The target is a DUF1059 domain-containing protein from Chloroflexota.

Target sequence: MLIRYSCKDMGLTCQFFVKGVTLEEVTKMAFDHVMEKHQDQFNNIQTEAEIERMQQALARSTRVVPG

Starting minibinder sequence: SKELKRVIREIFENVLLPSFNKVTPENVKEIKRRDERRADRVLKKNGLGGSLKAKRMAYFLTHFIIGFAAAKAAQMKAMAEGAANQ

Here is the predicted structure of the unmutated complex.
């Protein structure tokens, strides 16, 4: 099985996605992309409630798919 | 701002990713606290210990990544067990 991250599922207009065998590798690739292209998603996050919403969005955006 | 991005990336790669495969739903609170302290040390080492913005980004990133790792670890375990039972 593969793990897939998608910006579209995160609610962004970006077409970026990545698939990988391990969650660590997918998370690293997704982090690099988001920090480079969508840094505004993180610049103003200051409360635990804002962090929780972003964790939920990331969970929805990352899926296990058939390999 | 470039310096902040590089330090935040260092925290992600050197503090949070090494913990990623060790996180479980049972240990997530302990790992979050530990990695908050480790991230804060990285900020201080890079001259950002007095920056509230840097501290909030590091705190956010720690909770985001470690919480996500715990949720996905539980999801992947449940799927593997379900497949074995079917």
């Amino acid at each position: 099985m593969l793990i897939r991250y998608s910006c579209k599922d995160m609610g962004l207009t970006c077409q970026f996605f990545v698939k990988g065998v391990t969650l660590e590798e997918v998370t690293k690739m997704a982090f690099d992309h988001v920090m480079e292209k969508h840094q505004d998603q993180f610049n103003n996050i200051q409360t635990e409630a804002e962090i929780e919403r972003m964790q939920q969005a990331l969970a929805r955006s990352t899926r296990v798919v058939p390999g | 701002s470039k310096e902040l991005k590089r330090v935040i990336r260092e925290i992600f790669e050197n503090v949070l990713l090494p913990s990623f495969n060790k996180v479980t739903p049972e240990n997530v609170k302990e790992i979050k606290r530990r990695d908050e302290r480790r991230a804060d040390r990285v900020l201080k080492k890079n001259g950002l210990g007095g920056s509230l913005k840097a501290k909030r980004m590091a705190y956010f990133l720690t909770h985001f990544i470690i919480g996500f790792a715990a949720a996905k670890a539980a999801q992947m375990k449940a799927m593997a067990e379900g497949a074995a039972n079917q």

All structures and binding outcomes here are computed predictions, and none has been measured in an experiment.

## Design 1: F60Y

F60Y leaves predicted affinity about where it was. In the starting design, F60 on the binder's third helix rests against target F42, I45 and M54. Tyrosine keeps the aromatic ring and adds a hydroxyl, but its placement is uncertain here, so its contacts cannot explain the result. The starting design remains the running best.

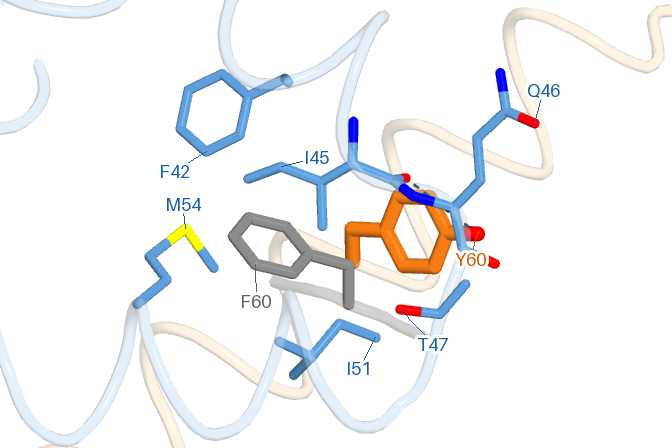
F60Y near target F42, I45 and M54, with the old side chain in gray, the new one in orange and target residues in blue. Only one of the repeated predictions is pictured each time, with dashes for its possible hydrogen bonds; the text counts only contacts that most of the models share.

## Design 2: K72V

With K72V, the modelled interaction gets stronger. The lysine on helix 3 lies against target L23 and T62 and hydrogen-bonds to the T62 backbone. Valine gives up that bond, keeps both neighbours and adds target I3. Elsewhere, binder M57, F64 and I65 gain contacts with target F42, Y5 and T27, respectively.

A compact hydrophobic group probably suits this largely nonpolar patch better than a charge, which is costly to shield from water. K72V is carried forward.

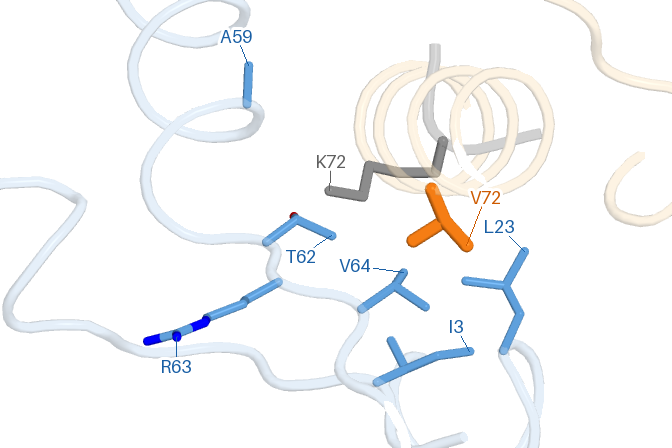
K72V beside target I3, L23 and T62.

## Design 3: F20V+F60Y

F20V+F60Y is predicted to boost binding. On helix 1, binder F20 spans target L23, E24 and T27, whereas valine touches only L23, and binder L17 picks up E24 and T27. At binder position 60, tyrosine retains target F42, I45 and M54 and exchanges V34 for Q41.

F60Y alone makes little difference in design 1, which hints that F20V matters, but that comparison lacks K72V and the credit stays with the pair. Both mutations join the running best.

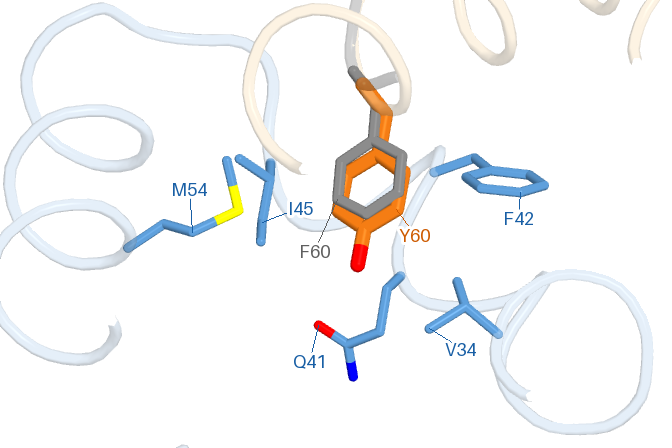
F60Y among target V34, Q41, F42, I45 and M54.

## Design 4: F68I

F68I brings a large increase in predicted affinity. The phenylalanine on helix 3 touches target Y5, L23, V26, L58 and T62, while isoleucine meets just Y5 and T27. Along the same helix, however, binder R56 now reaches target N43, binder I65 reaches target F31, and binder A69 reaches target L23.

One reading is that the bulky ring props the helix away from the target, and a smaller side chain lets it settle. A residue with many neighbours does not necessarily fit well. F68I is kept.

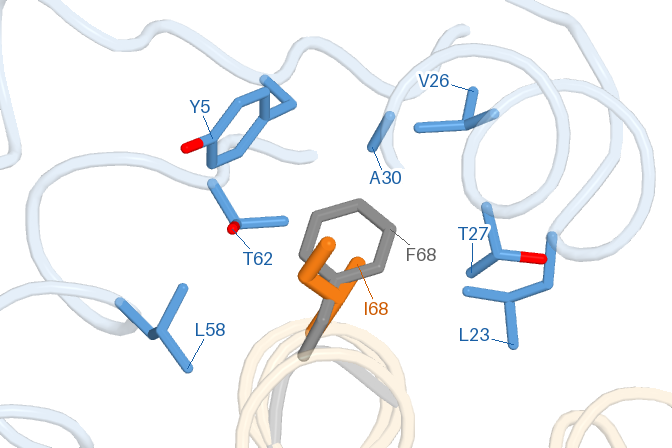
F68I with target Y5, L23, V26, T27, L58 and T62.

## Design 5: A71E

A71E is computed to be roughly neutral. Binder A71 touches target T62, and glutamate keeps that contact while extending to target A59. The longer side chain appears to have room, but its charge finds no salt-bridge partner, which may be why the extra reach brings nothing. The running best keeps alanine.

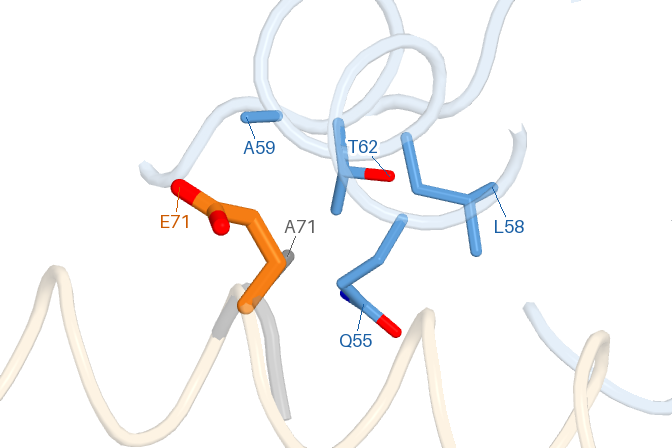
A71E next to target A59 and T62.

## Design 6: L17E+L61V

After L17E+L61V, the modelled interaction is about as strong as before. Binder L17 lies against target E24 and K28, whereas glutamate only grazes E24. On helix 3, shortening L61 to valine preserves the contact with target F31 but loses F42.

Binder K5 gains target M35, while binder R56 loses target N43. These shifts may be minor or may offset each other. Neither mutation is retained.

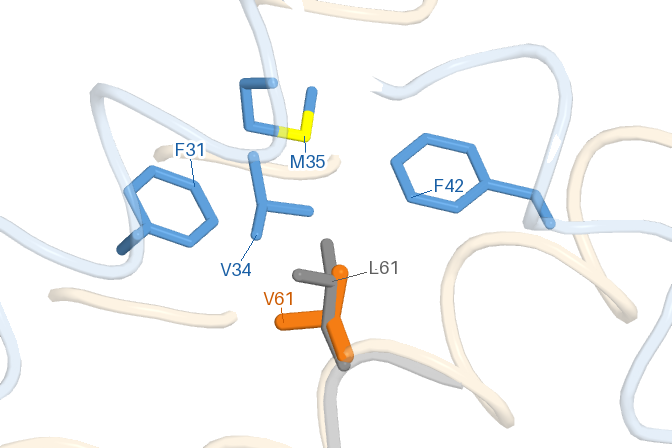
L61V near target F31, V34, M35 and F42.

## Design 7: I8A

I8A is computed to be favorable. Isoleucine at this helix 1 position contacts target F31 and M35, and alanine still reaches both with only a methyl group. Nearby, target M35 changes partners from binder M57 to binder L61.

The site seems tight enough that isoleucine's extra bulk hinders the surrounding packing. The running best now carries I8A along with F20V, F60Y, F68I and K72V.

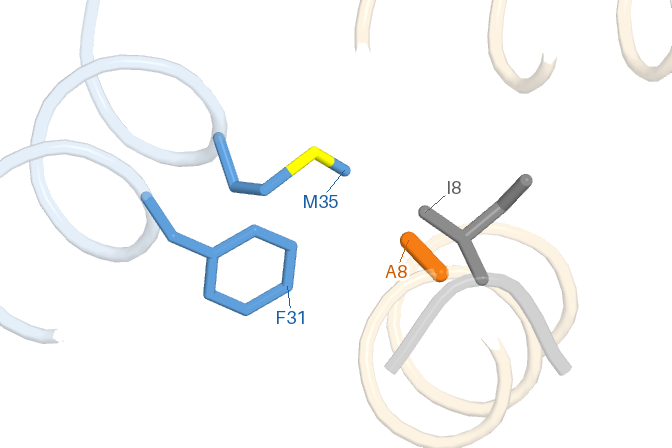
I8A facing target F31 and M35.

## Design 8: A8T+M79R

With A8T+M79R, predicted affinity decreases. Threonine still meets target F31 and M35, but brings a branch and a hydroxyl to a hydrophobic site. Toward the end of helix 3, binder M79 rests on target V64 and P66, whereas arginine only skims target M1, V64 and V65.

Crowding at position 8 or lost nonpolar contact at position 79 could each be responsible, and the pair does not separate them. Both are dropped.

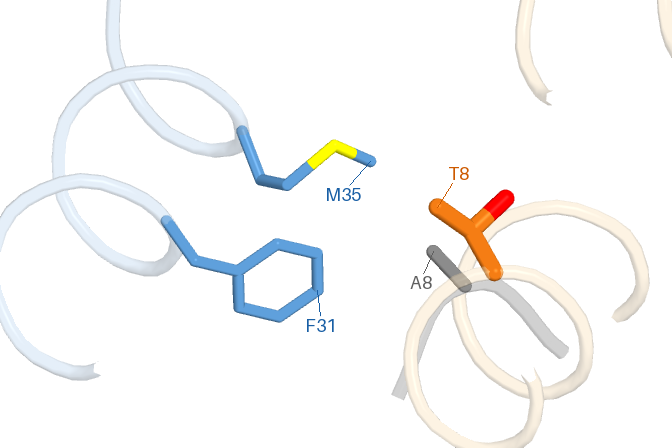
A8T beside target F31 and M35.

## Design 9: M79Y

M79Y has little effect on predicted binding. The methionine's contacts with target V64 and P66 disappear, and tyrosine forms no lasting replacement. Those contacts therefore seem dispensable, so their loss alone is unlikely to explain design 8, although arginine's charge could carry its own cost. The running best is unchanged.

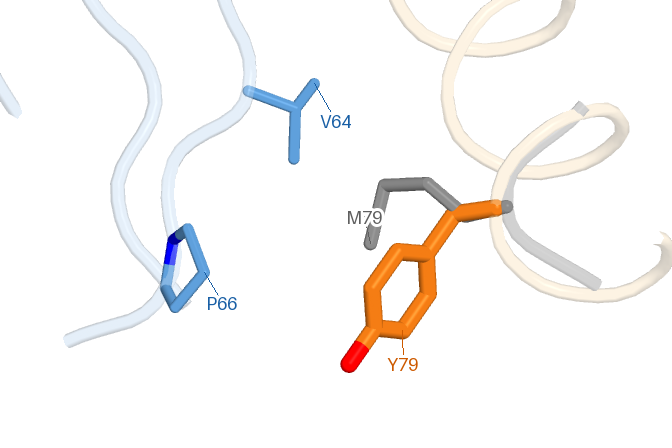
M79Y near target V64 and P66.

## Design 10: F64M+Q75A

F64M+Q75A makes the modelled interaction weaker. Binder F64, on helix 3, sits among target Y5, A30, V34, M54 and L58, and methionine retains only V34 and M54. Binder Q75 hydrogen-bonds to the backbone of target T62 and V64 and also touches R63. Alanine cannot make those bonds and keeps only a contact with V64.

Binder I65 also loses target F31. Hydrophobic packing and polar bonding suffer together, so neither mutation takes sole blame, and neither is kept.

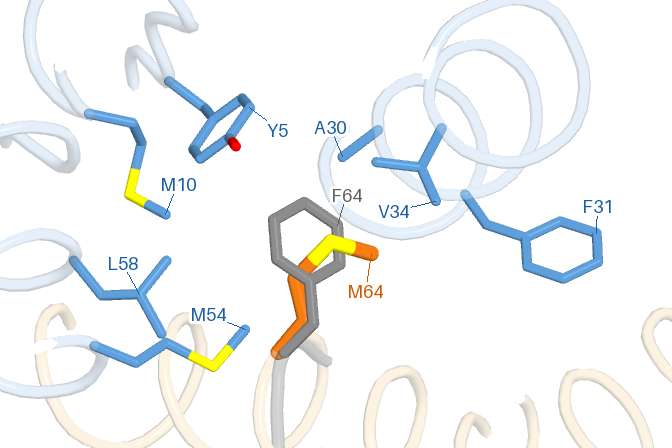
F64M among target Y5, A30, V34, M54 and L58.

## Design 11: L17A

Under L17A, predicted affinity holds steady. In the running best, this helix 1 leucine touches only target E24, and alanine has no persistent contact. A leucine against a charged surface residue probably contributes little, which agrees with the tolerance of L17E in design 6. L17 stays.

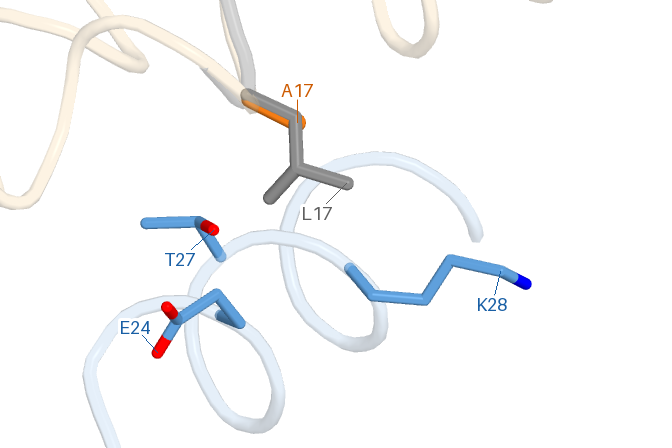
L17A opposite target E24, T27 and K28.

## Design 12: A8I+M57R

A8I+M57R is predicted to diminish binding. Isoleucine returns to target F31 and M35, and binder L61 loses its contact with M35. On helix 3, arginine keeps the contact of M57 with target F42 and adds a hydrogen bond to target Q39. Meanwhile, binder R56 loses its bond to target N43, and binder Y59 leaves target I45.

A8I reverses the favorable mutation of design 7, so it probably contributes, while the effect of M57R alone is unknown. Neither is carried forward.

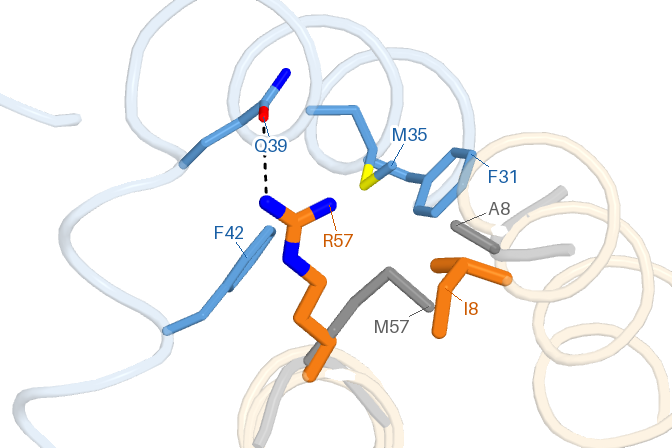
A8I+M57R with target F31, M35, Q39 and F42.

## Design 13: A8T+Q75W

A8T+Q75W is computed to be strongly unfavorable. Threonine again keeps alanine's neighbours, target F31 and M35. At binder position 75, tryptophan preserves the hydrogen bond to the target V64 backbone but loses the bond to T62 and the contact with R63. Binder Y59, I65 and V72 also lose target I45, F31 and V64, respectively.

Glutamine's amide can both donate and accept hydrogen bonds, whereas the bulky indole offers only a donor. The larger drop than in design 8, which shares A8T, suggests a cost from Q75W without isolating it. The running best stands.

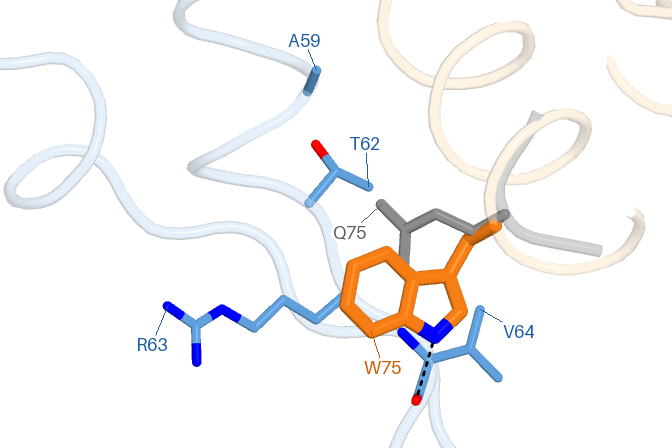
Q75W alongside target T62, R63 and V64.

## Design 14: Y59Q+V72I

Y59Q+V72I produces no clear change in the modelled interaction. Binder Y59 covers target I45, Q46 and I51, while glutamine merely brushes I45. At binder position 72, isoleucine keeps target I3, L23 and V64 and adds T62 and R63.

Other helix 3 contacts shift too: binder F64 gains target M10, for example, and binder G67 loses its backbone hydrogen bond to target Q55. Gains may balance losses, and the pair is not adopted.

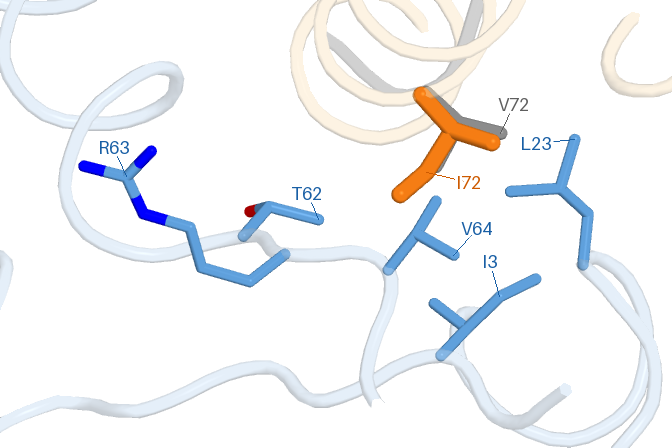
V72I among target I3, L23, T62, R63 and V64.

## Design 15: I65V

I65V is predicted to neither boost nor diminish binding appreciably. Binder I65, on helix 3, bridges target T27 and F31, and valine, a carbon smaller, reaches only T27. Binder A8, R9, F12 and L61 also cover target F31, which may make the loss easy to absorb. Isoleucine remains in the running best.

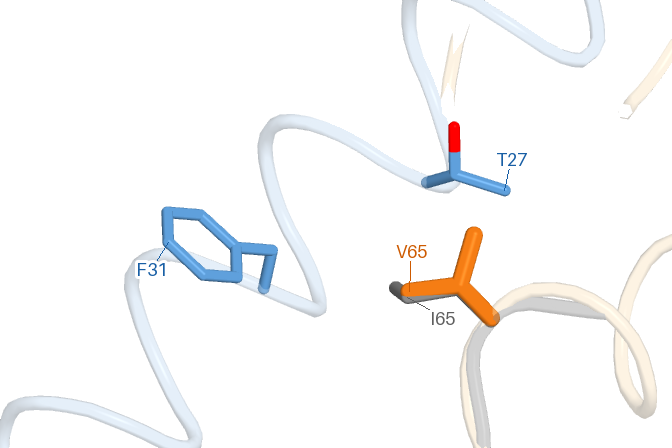
I65V next to target T27 and F31.

## Design 16: Y60E

With Y60E, predicted affinity decreases sharply. The tyrosine lies against target Q41, F42, I45 and M54. Glutamate keeps all but Q41 and even hydrogen-bonds to the target N43 backbone. Around it, though, binder R56 loses its bond to N43, and binder M57 and Y59 lose target F42 and I45, respectively.

Placing a carboxylate among hydrophobic side chains probably costs far more than the new bond repays. Since phenylalanine and tyrosine perform alike in design 1, the ring appears to be what matters. Y60 is retained.

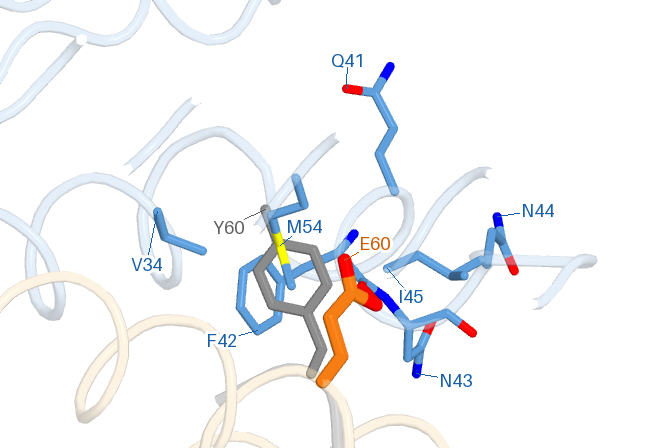
Y60E with target Q41, F42, N43, I45 and M54.

## Design 17: V20L

V20L leaves the modelled interaction essentially unchanged. Binder V20 touches target L23, and leucine extends to E24 and T27 as well, while binder A69 loses L23. Phenylalanine has the same reach before design 3, so covering more of this surface seems to offer no advantage. The running best keeps valine.

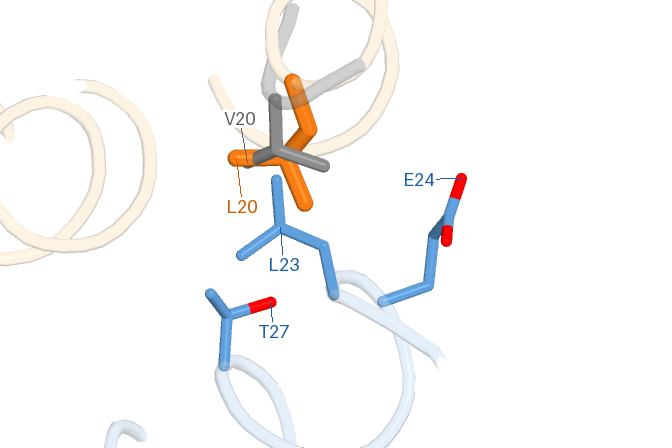
V20L beside target L23, E24 and T27.

## Design 18: F12Q

F12Q is computed to be unfavorable. The helix 1 phenylalanine lies across target T27, K28 and F31, and glutamine retains K28 and F31 but loses T27. Binder R9 also parts from target F31, and binder Y59 from target Q46, though binder M57 gains target M35.

A flexible polar amide is probably a poor substitute for a broad ring against an aromatic neighbour and the hydrocarbon stem of a lysine. F12 stays.

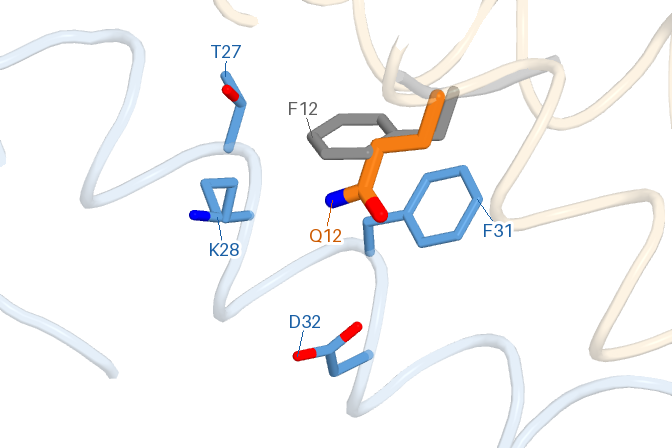
F12Q near target T27, K28, F31 and D32.

## Design 19: F64L

With F64L, the modelled interaction gets weaker. Leucine keeps the ring's contacts with target Y5, V34 and M54 but misses A30 and L58, as methionine does in design 10. Here the mutation stands alone, suggesting that hydrophobicity is insufficient and that the pocket needs the size and shape of the ring. The running best keeps F64.

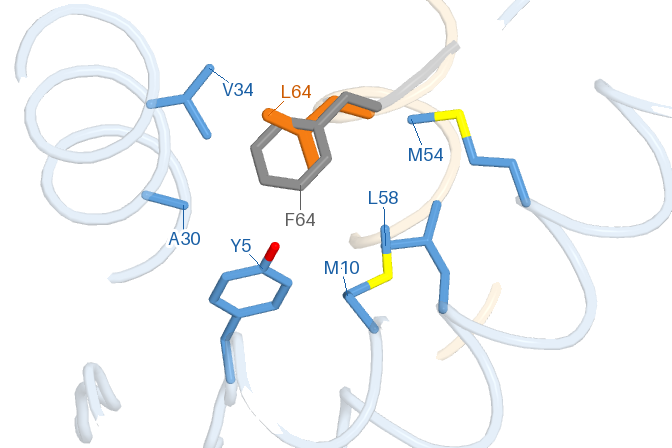
F64L among target Y5, A30, V34, M54 and L58.

## What the predictions favor

The best design overall is design 7, which differs from the start by I8A+F20V+F60Y+F68I+K72V. Its predicted binding is far stronger, and its interface is modelled with confidence.

Final sequence: SKELKRVAREIFENVLLPSVNKVTPENVKEIKRRDERRADRVLKKNGLGGSLKAKRMAYYLTHFIIGIAAAVAAQMKAMAEGAANQ

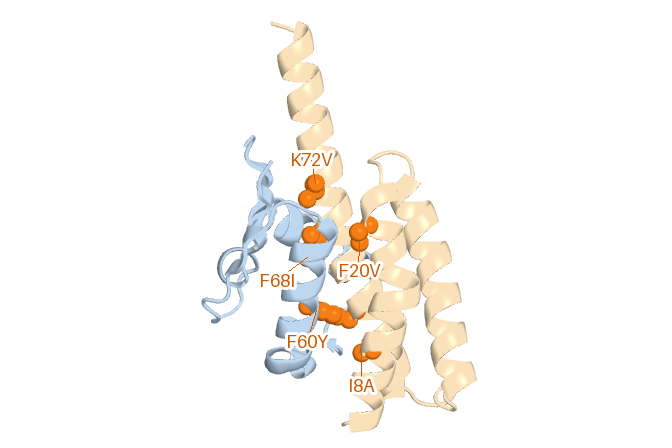
The whole final complex, with the target in pale blue, the binder in pale orange and the side chains that differ from the start as orange spheres.

The predictions favor a mainly hydrophobic interface carried by binder helix 3 and supported by helix 1. Aromatic side chains appear to anchor it: binder F12 against target T27, K28 and F31, binder Y60 against target F42, I45 and M54, and binder F64 in the pocket lined by target Y5, A30, V34, M54 and L58.

Around these anchors, the predictions favor compact nonpolar binder residues: alanine at 8, isoleucine at 68, valine at 72, and valine or leucine at 20. Glutamine at 75 seems worth keeping for its hydrogen bonds to the target backbone, although that evidence comes only from paired mutations. Binder positions 17, 65, 71 and 79 tolerate the single substitutions tried.

The changes to avoid, by these predictions, are a negative charge at binder position 60, a lysine at 72, loss of the ring at 12 or 64, and extra bulk at 8 or 68.